A binder to the endonuclease YncB, a member of the thermonuclease family from Pseudomonadota, faces a problem of mixed chemistry. The site spreads across strands, loops and helices, with aromatic and aliphatic side chains lying among charged and polar ones. The binder must cover the nonpolar groups without stranding their polar neighbours away from water or a hydrogen-bonding partner.

The target sequence is: MTVLNRLAVAIALSLASAGSAEPIVGRAVVVDGDTFDVGRTRIRLWGIDAPEDRQTCTDMQQRAWPCGDRARNALRARLAAGSVRCEPQYLDRGGRQVAICTIGGRDLARQLVEQGWALDYPQFSRGVFQAAERQARVARVGVWRGRITPPWQWRSQHEVRTERGQQADRRCRIKGNINAEGQRIAHAPGQRDYATVRIDAGRGERWFCTLPAARAAGWRPAER

The starting design, a 64-residue minibinder with three helices, is: MTEEEFERDYRKFKRFQYRVSKRLNKRGDLSEDEWNRQFFKLVRKWRERLMKKHPKYAKKKYYQ

In silico complex, binder last:
Amino acid sequence: MTVLNRLAVAIALSLASAGSAEPIVGRAVVVDGDTFDVGRTRIRLWGIDAPEDRQTCTDMQQRAWPCGDRARNALRARLAAGSVRCEPQYLDRGGRQVAICTIGGRDLARQLVEQGWALDYPQFSRGVFQAAERQARVARVGVWRGRITPPWQWRSQHEVRTERGQQADRRCRIKGNINAEGQRIAHAPGQRDYATVRIDAGRGERWFCTLPAARAAGWRPAER
Amino acid sequence: MTEEEFERDYRKFKRFQYRVSKRLNKRGDLSEDEWNRQFFKLVRKWRERLMKKHPKYAKKKYYQ
């Protein structure tokens, strides 16, 4: 009857992967100030935004300090308290699992905001963490001991710079991917996998201005 | 309204959110800000109806 038990588990996992995911429970490994891994799943905490890894803040004397690194360490310390329980919400633009998480019944995201290691993210939360953030500001804890550029603003500035650096001509929107089998596949905007393909020049992947140019370089167009 | 009814409706809303995310992720031309704006625009009406139907239980799920 062990085969039947495995089939039952497989069926349940298939149904969960269809967008109605079960809670994700386990020990976590920190990635950055609002992101961590539980097993094979990368969790992005819902409704908050922490400083990015490379982001710096200023103190009250205008001196820079590595608030991104400090926020990551603060999350690592919270995660050490035990297993997380995460309720999946949806996938973000990068395909990470956005989730609402607790440790010992306590809301992890709220604790980070209360300690000044994350901001309420207005676009997502509708103000759920606004009071906690305000209290952290008044207490001048974490990033509030000085000034921080909101992380979403910081990323927007860097996304524009990275985009310009990767692509000199915005007409060059064909992605020359090299898949796990080593096949060179060109993806055009609107094709099935276009949004999820990321170009890594170190692996020989590149941008092309047209599908004919990609074909001439040895990439074949994606079929879907 | 019961907690079971809320959980059933909440699961339906989550499934809808996943469908919207997957649809938007097929597009490669959206900045983070544009993706977020479109995502919340597409899910807003369902979220509003969920909150209106289940004010007691929706608060617990959204960290009131």
């Amino acid at each position: 009857m062990t085969v039947l038990n495995r089939l039952a588990v497989a069926i349940a996992l298939s149904l969960a992967s269809a967008g109605s995911a079960e809670p994700i429970v386990g020990r976590a490994v920190v990635v950055d100030g609002d992101t961590f891994d539980v097993g094979r799943t990368r969790i992005r905490l819902w409704g908050i935004d922490a400083p990015e890894d490379r982001q710096t803040c200023t103190d009250m004397q205008q001196r820079a300090w590595p608030c991104g690194d400090r926020a990551r360490n603060a999350l690592r310390a919270r995660l050490a308290a035990g297993s997380v329980r995460c309720e999946p919400q949806y996938l973000d633009r990068g395909g990470r699992q956005v989730a609402i998480c607790t440790i010992g019944g306590r809301d992890l995201a709220r604790q980070l905001v209360e300690q000044g290691w994350a901001l309420d993210y207005p676009q997502f939360s509708r103000g759920v963490f606004q009071a906690a953030e305000r209290q952290a500001r008044v207490a001048r804890v974490g990033v509030w001991r000085g000034r921080i550029t909101p992380p979403w603003q910081w990323r927007s500035q860097h996304e524009v710079r990275t985009e310009r650096g990767q692509q000199a001509d915005r007409r060059c929107r064909i992605k020359g991917n090299i898949n796990a089998e080593g096949q060179r596949i060109a993806h055009a905007p609107g094709q099935r996998d276009y949004a999820t393909v990321r170009i890594d020049a170190g692996r020989g992947e590149r941008w092309f201005c047209t599908l004919p140019a990609a074909r001439a370089a040895g990439w074949r167009p994606a079929e879907r | 309204m019961t907690e079971e009814e809320f959980e059933r409706d909440y699961r339906k809303f989550k499934r809808f959110q996943y469908r919207v995310s997957k649809r938007l992720n097929k597009r490669g031309d959206l900045s983070e800000d544009e993706w977020n704006r479109q995502f919340f625009k597409l899910v807003r009406k369902w979220r509003e109806r969920l909150m209106k139907k289940h004010p007691k239980y929706a608060k617990k799920k959204y960290y009131q």

All structures and outcomes here are computed predictions, and no binding has been measured. Each trial makes replacements in the parent sequence, the best binder so far.

Trial 1 is Y10F+K14M+Y63F. In helix 1, Y10 hydrogen-bonds to target Q89 and K14 only grazes the surface; in helix 3, Y63 rests on target W46 and I100. With these replacements, the predicted association deteriorates. The binder shifts, M14 meets target A21 and P88, and F63 moves to target V128. Phenylalanine lacks tyrosine's hydroxyl, so the lost bond to Q89 is one plausible cause.

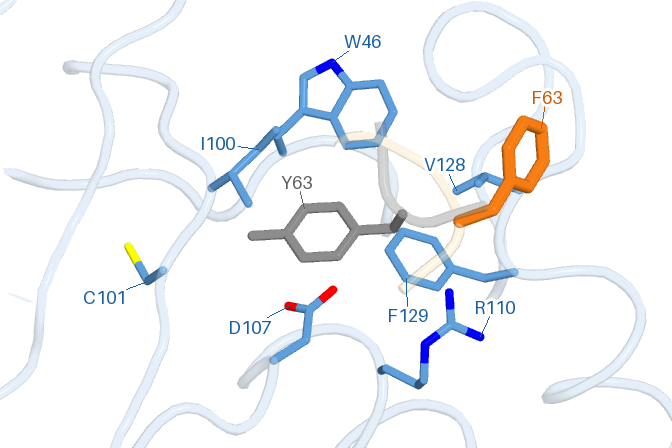
Y63F is shown near target W46, I100 and V128, with the old side chain gray, the new one orange and target residues blue. Throughout, dashed lines are the polar contacts of just the one model drawn; some don't hold up in repeat predictions, and the text doesn't count them.

Trial 2 is Q17L+W35Q+Y62E. Q17 lies against target Y90, W35 in helix 2 against target D92 and R93, and Y62 brushes target W46 and V128. The computed effect on affinity is strongly detrimental. No reliable pose emerges, so the new contacts are unknown. Trading two aromatic rings for polar groups may remove too much packing surface.

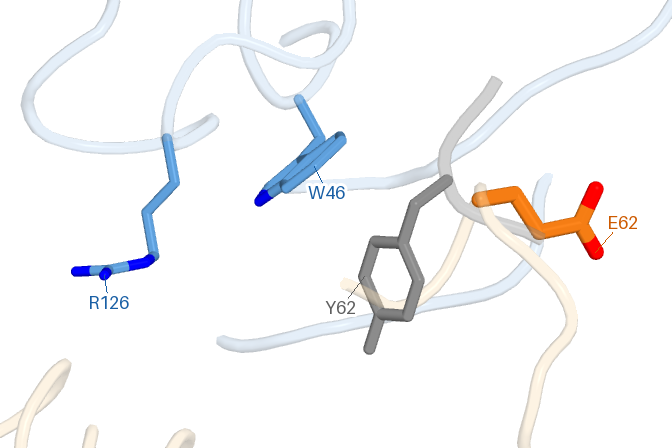
Y62E is shown with target W46 and R126.

Trial 3, Y63S, removes the ring that rests on target W46 and I100. The binder is predicted to bind more avidly, and this variant becomes the parent sequence. The backbone of S63 hydrogen-bonds to target R110, while binder Y10 and D33 gain bonds to target E87 and S156, respectively. A small side chain may let the end of helix 3 settle more favorably.

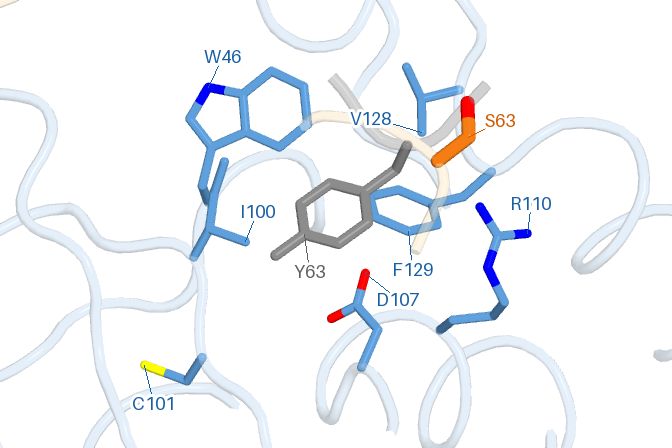
Y63S is shown with target W46, I100 and R110.

Trial 4, D29N, neutralizes a loop residue that has no lasting target contact in the parent sequence. The variant is no different in predicted binding and is set aside. N29 also finds no partner, which probably explains the tie.

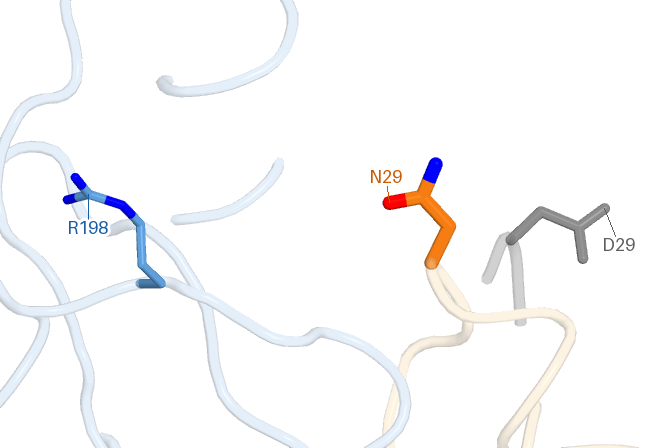
D29N is shown with target R198.

Trial 5, R44N, replaces a helix 2 arginine that skims target R126. Against the parent sequence, it is expected to tie, and it is not kept. N44 hydrogen-bonds to the backbone of target Q123 and leans on R126, but losses elsewhere, including the bond from binder N36 to target Y121, may offset this.

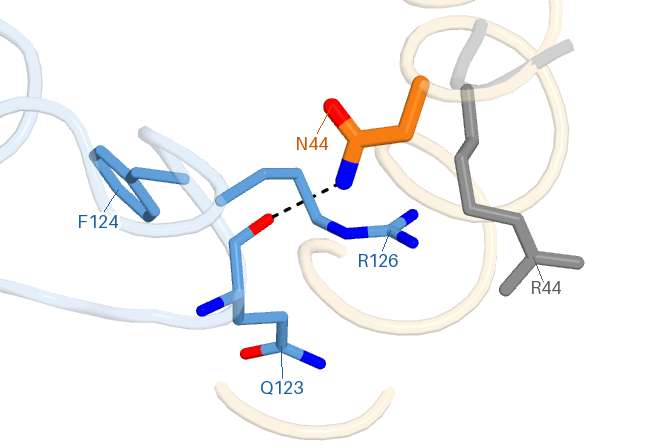
R44N is shown with target Q123, F124 and R126.

Trial 6 is Q17Y+Y18Q+K22Y, all in helix 1. Q17 touches target Y90; Y18 covers target Q89, Y90 and L91 and hydrogen-bonds to Q97; K22 has no regular partner. The modelled association deteriorates sharply. Y17 reaches target Q89 and Y90, but Q18 makes only glancing contacts, and binder S21 and N25 lose packing. The combination may unseat the helix from the target strand.

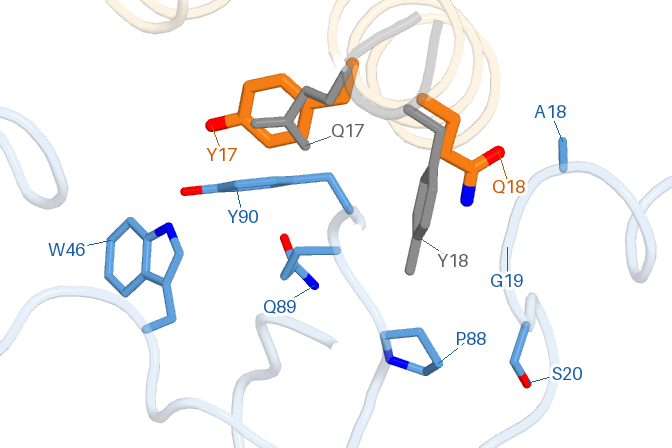
Y18Q and Q17Y are shown with target G19, S20, Q89 and Y90.

Trial 7 is Y18F+N36D+F40L. Y18 lies on that same strand; in helix 2, N36 bonds to target Y121 and touches F124, while F40 meets target Q123 and R126. No effect on affinity is expected, and the parent sequence stays. F18 and D36 lose their predecessors' hydrogen bonds, but F18 still covers target Y90 and L91, and D36 and L40 both contact target F124. Packing may compensate for the missing bonds.

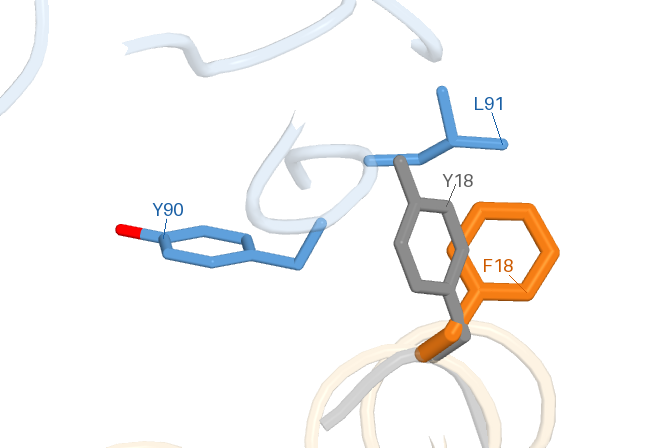
Y18F is shown with target Y90 and L91.

Trial 8 is S21Y+Y62G. S21 in helix 1 hydrogen-bonds to the backbone of target L91, and Y62 now sits on target W46 and I100. The binder is predicted to bind much as before, so neither replacement is kept. Y21 lies against target L91 and R93, while G62 scarcely reaches the surface. In the shifted pose, binder K14 bonds to target Q89 in place of binder Y10, suggesting a roughly even exchange.

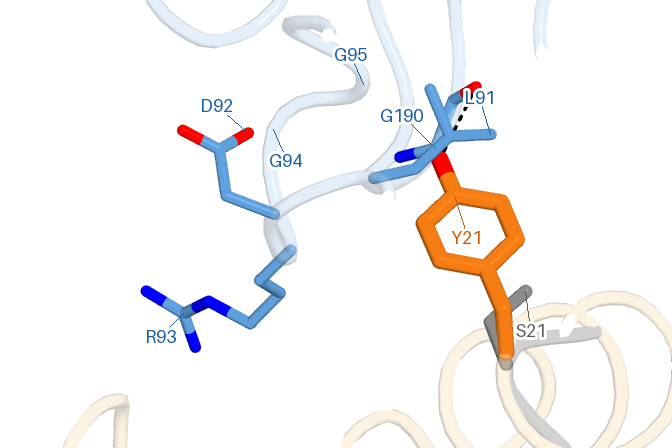
S21Y is shown with target L91, D92 and R93.

Trial 9, Y18R, puts a flexible cation in place of the ring covering target Q89, Y90 and L91. The variant matches the parent sequence in computed binding and is not adopted. R18 makes only light contact, but the binder shifts, bringing its W35 onto target Y90 and its F40 onto target F124. Helix 2 can apparently make up for the ring, so its removal alone is unlikely to explain trial 6.

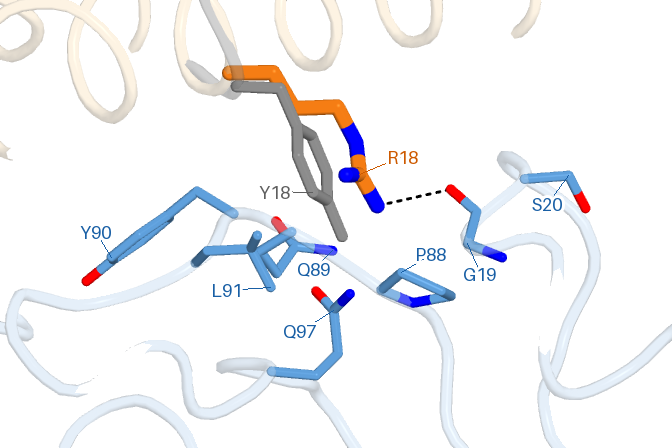
Y18R is shown with target Q89, Y90, L91 and Q97.

Trial 10, D33K+K56D, reverses two charges. D33 in helix 2 hydrogen-bonds to target S156, and K56 in helix 3 has no stable contact. The pair likely ties on predicted binding, leaving the parent sequence unchanged. Neither new residue engages the target, so the bond to S156 seems dispensable.

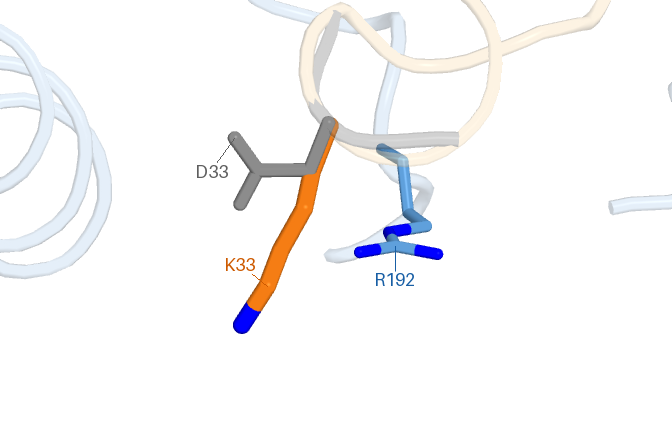
D33K is shown with target R192.

Trial 11 is N25W+E32F. N25 in helix 1 bonds to the backbone of target D92 and touches R93; E32 in helix 2 forms a salt bridge with target R155, close to the like-charged E159. The predicted association deteriorates greatly. The binder moves, with W25 against target L91 and G95 and F32 against target F124. Bulky rings probably cannot substitute for the lost polar pairings, though the two effects cannot be separated.

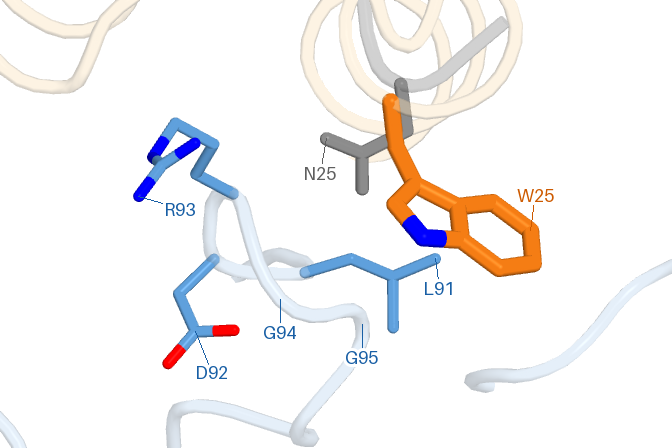
N25W is shown with target L91, D92, R93 and G95.

Trial 12 is D29N+F40N. D29 has no steady partner, and F40 lies against target Q123 and R126. The expected effect on affinity is beneficial, and both replacements enter the parent sequence. N29 remains free, while N40 contacts target Q123 and F124. Since D29N alone is neutral, F40N probably supplies the gain, perhaps because a compact amide suits this partly polar patch.

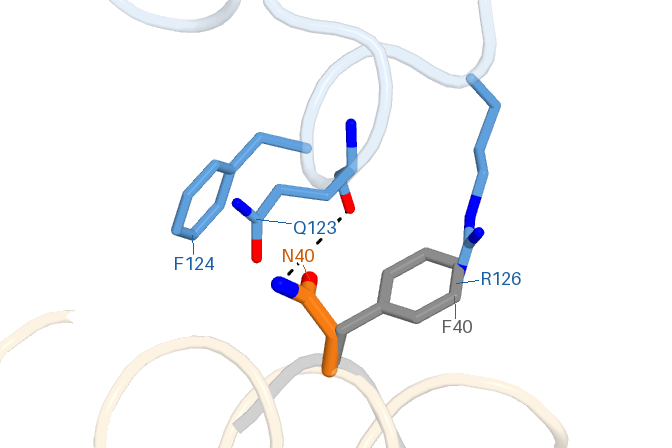
F40N is shown with target Q123, F124 and R126.

Trial 13 is Y18F+R47F+Q64G. Y18 now hydrogen-bonds to target Q97 and the G19 backbone, R47 in helix 2 sits near the like-charged target R126, and terminal Q64 grazes target R110. The binder is predicted to bind more avidly, and all three replacements are carried forward. F18 spreads over target G19, S20, P88 through L91 and Q97; F47 lies on target W46 and R126; G64 brushes target D107. Exchanging charge repulsion for aromatic packing is an attractive explanation, although R47F is not tested alone.

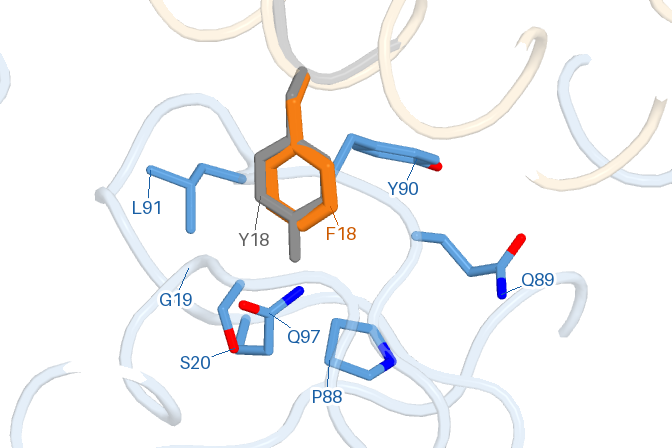
Y18F is shown with target G19, S20, P88 through L91 and Q97.

Trial 14 is K14M+N29L+W35Y. K14 touches target Q89; N29 now bonds to target D193 and contacts H187 and V197; W35 spans target Y90 through R93. The variant is a weaker binder than the parent sequence in the prediction. M14 retains its contact, but L29 disengages, and Y35 packs against only target D92 and R93, despite gaining hydrogen bonds to the target backbone. Either the missing amide or the smaller ring could contribute.

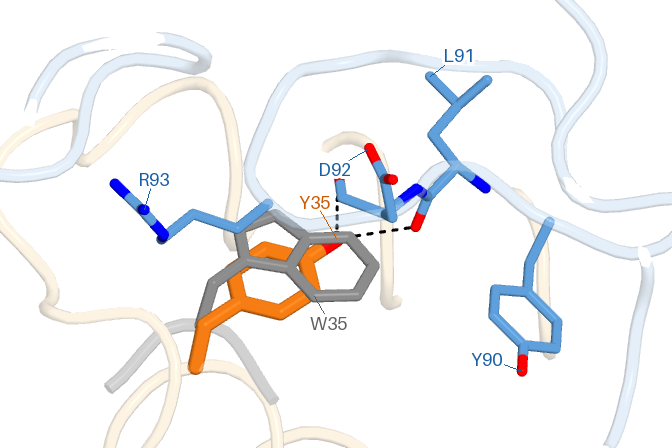
W35Y is shown with target Y90 through R93.

Trial 15 is N36F+N40V+E48Q, all in helix 2. N36 bonds to target Y121, N40 contacts target Q123 and F124, and E48 skims target R126. Against the parent sequence, the variant loses on modelled binding. F36 touches Y121 without a hydrogen bond, V40 keeps the same neighbours, and Q48 is free. Because trial 7 tolerates losing that bond, added bulk or reduced polarity may matter more here.

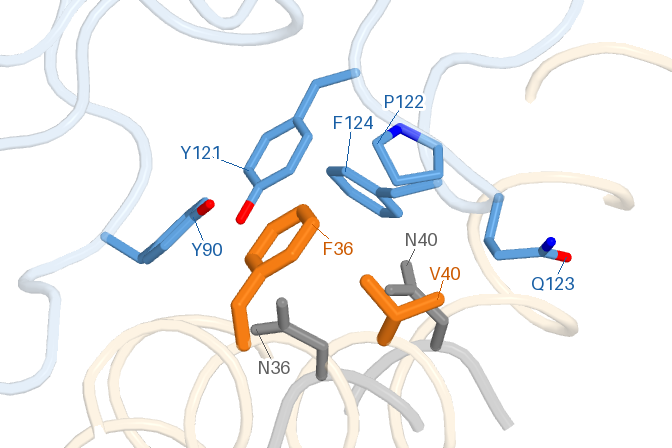
N36F and N40V are shown with target Y121, Q123 and F124.

Trial 16, R49E, reverses a helix 2 charge with no persistent target contact. The predicted association holds, and the parent sequence is retained. E49 is equally unengaged, presumably lying outside the interface.

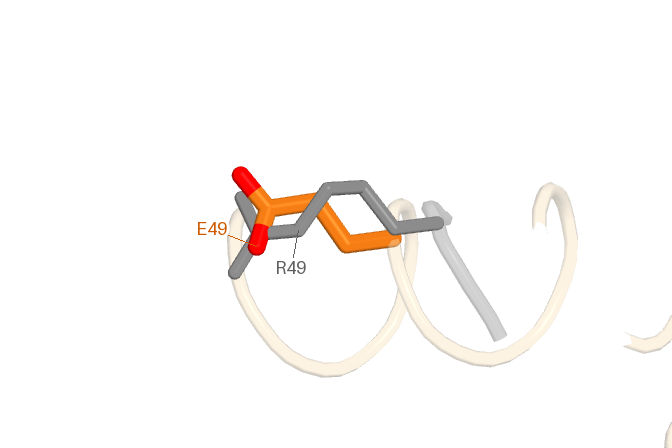
R49E is shown with no target residue near enough to draw.

Trial 17 is F47L+E48D. F47 rests on target W46 and R126, and binder E48 just reaches that arginine. No effect on affinity is expected, and the pair is not kept. L47 retains target R126 but loses W46, while D48 forms a salt bridge with target R126. The added attraction may balance the reduced packing.

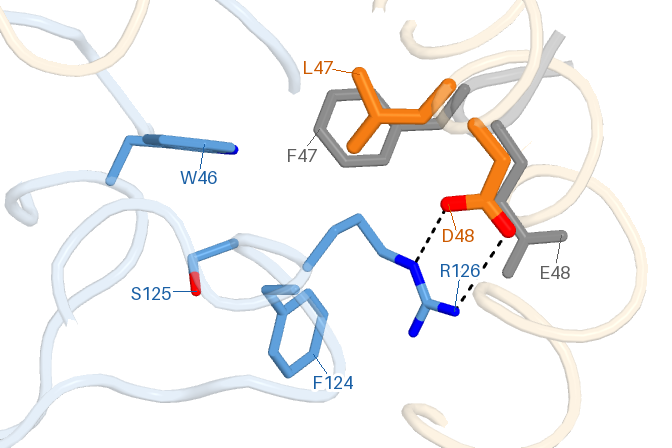
F47L and E48D are shown with target W46 and R126.

The best design overall comes from trial 13. It carries Y18F+D29N+F40N+R47F+Y63S+Q64G and is predicted to bind far better than the starting design.

Its sequence is: MTEEEFERDYRKFKRFQFRVSKRLNKRGNLSEDEWNRQFNKLVRKWFERLMKKHPKYAKKKYSG

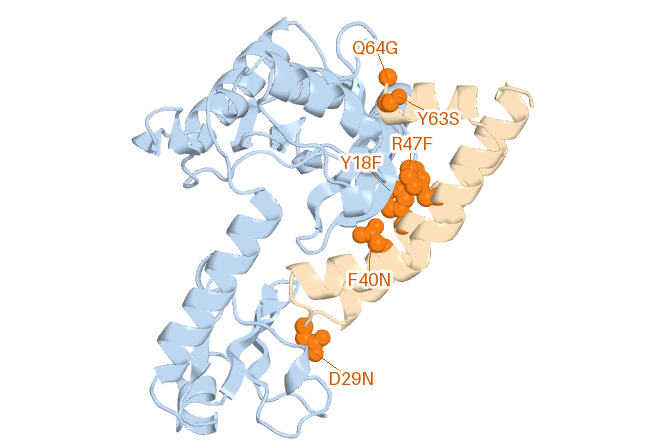
The final complex is shown with the target pale blue, the binder pale orange and side chains that differ from the start as orange spheres.

The predictions favor a binder that covers target Q89 through R93 with both packing and hydrogen bonds. Binder Q17, F18 and W35 supply the packing, although position 18 also tolerates arginine, while Y10, S21 and N25 supply the bonds. Around this core, the favored binder has an amide at 29 for target D193, an acid at 32 for target R155, and compact polar residues at 36 and 40 beside target Y121, Q123 and F124. A nonpolar residue at binder position 47 appears to suit target R126, and serine is preferred to tyrosine at 63. Binder positions 33, 49 and 56 tolerate charge reversal.

The predictions disfavor combinations that put large rings at binder positions 25 and 32, shrink W35, make 36 and 40 both nonpolar, or rebuild 17, 18 and 22 together. Each of these cautions rests on grouped replacements, so it applies more firmly to the combination than to any single residue.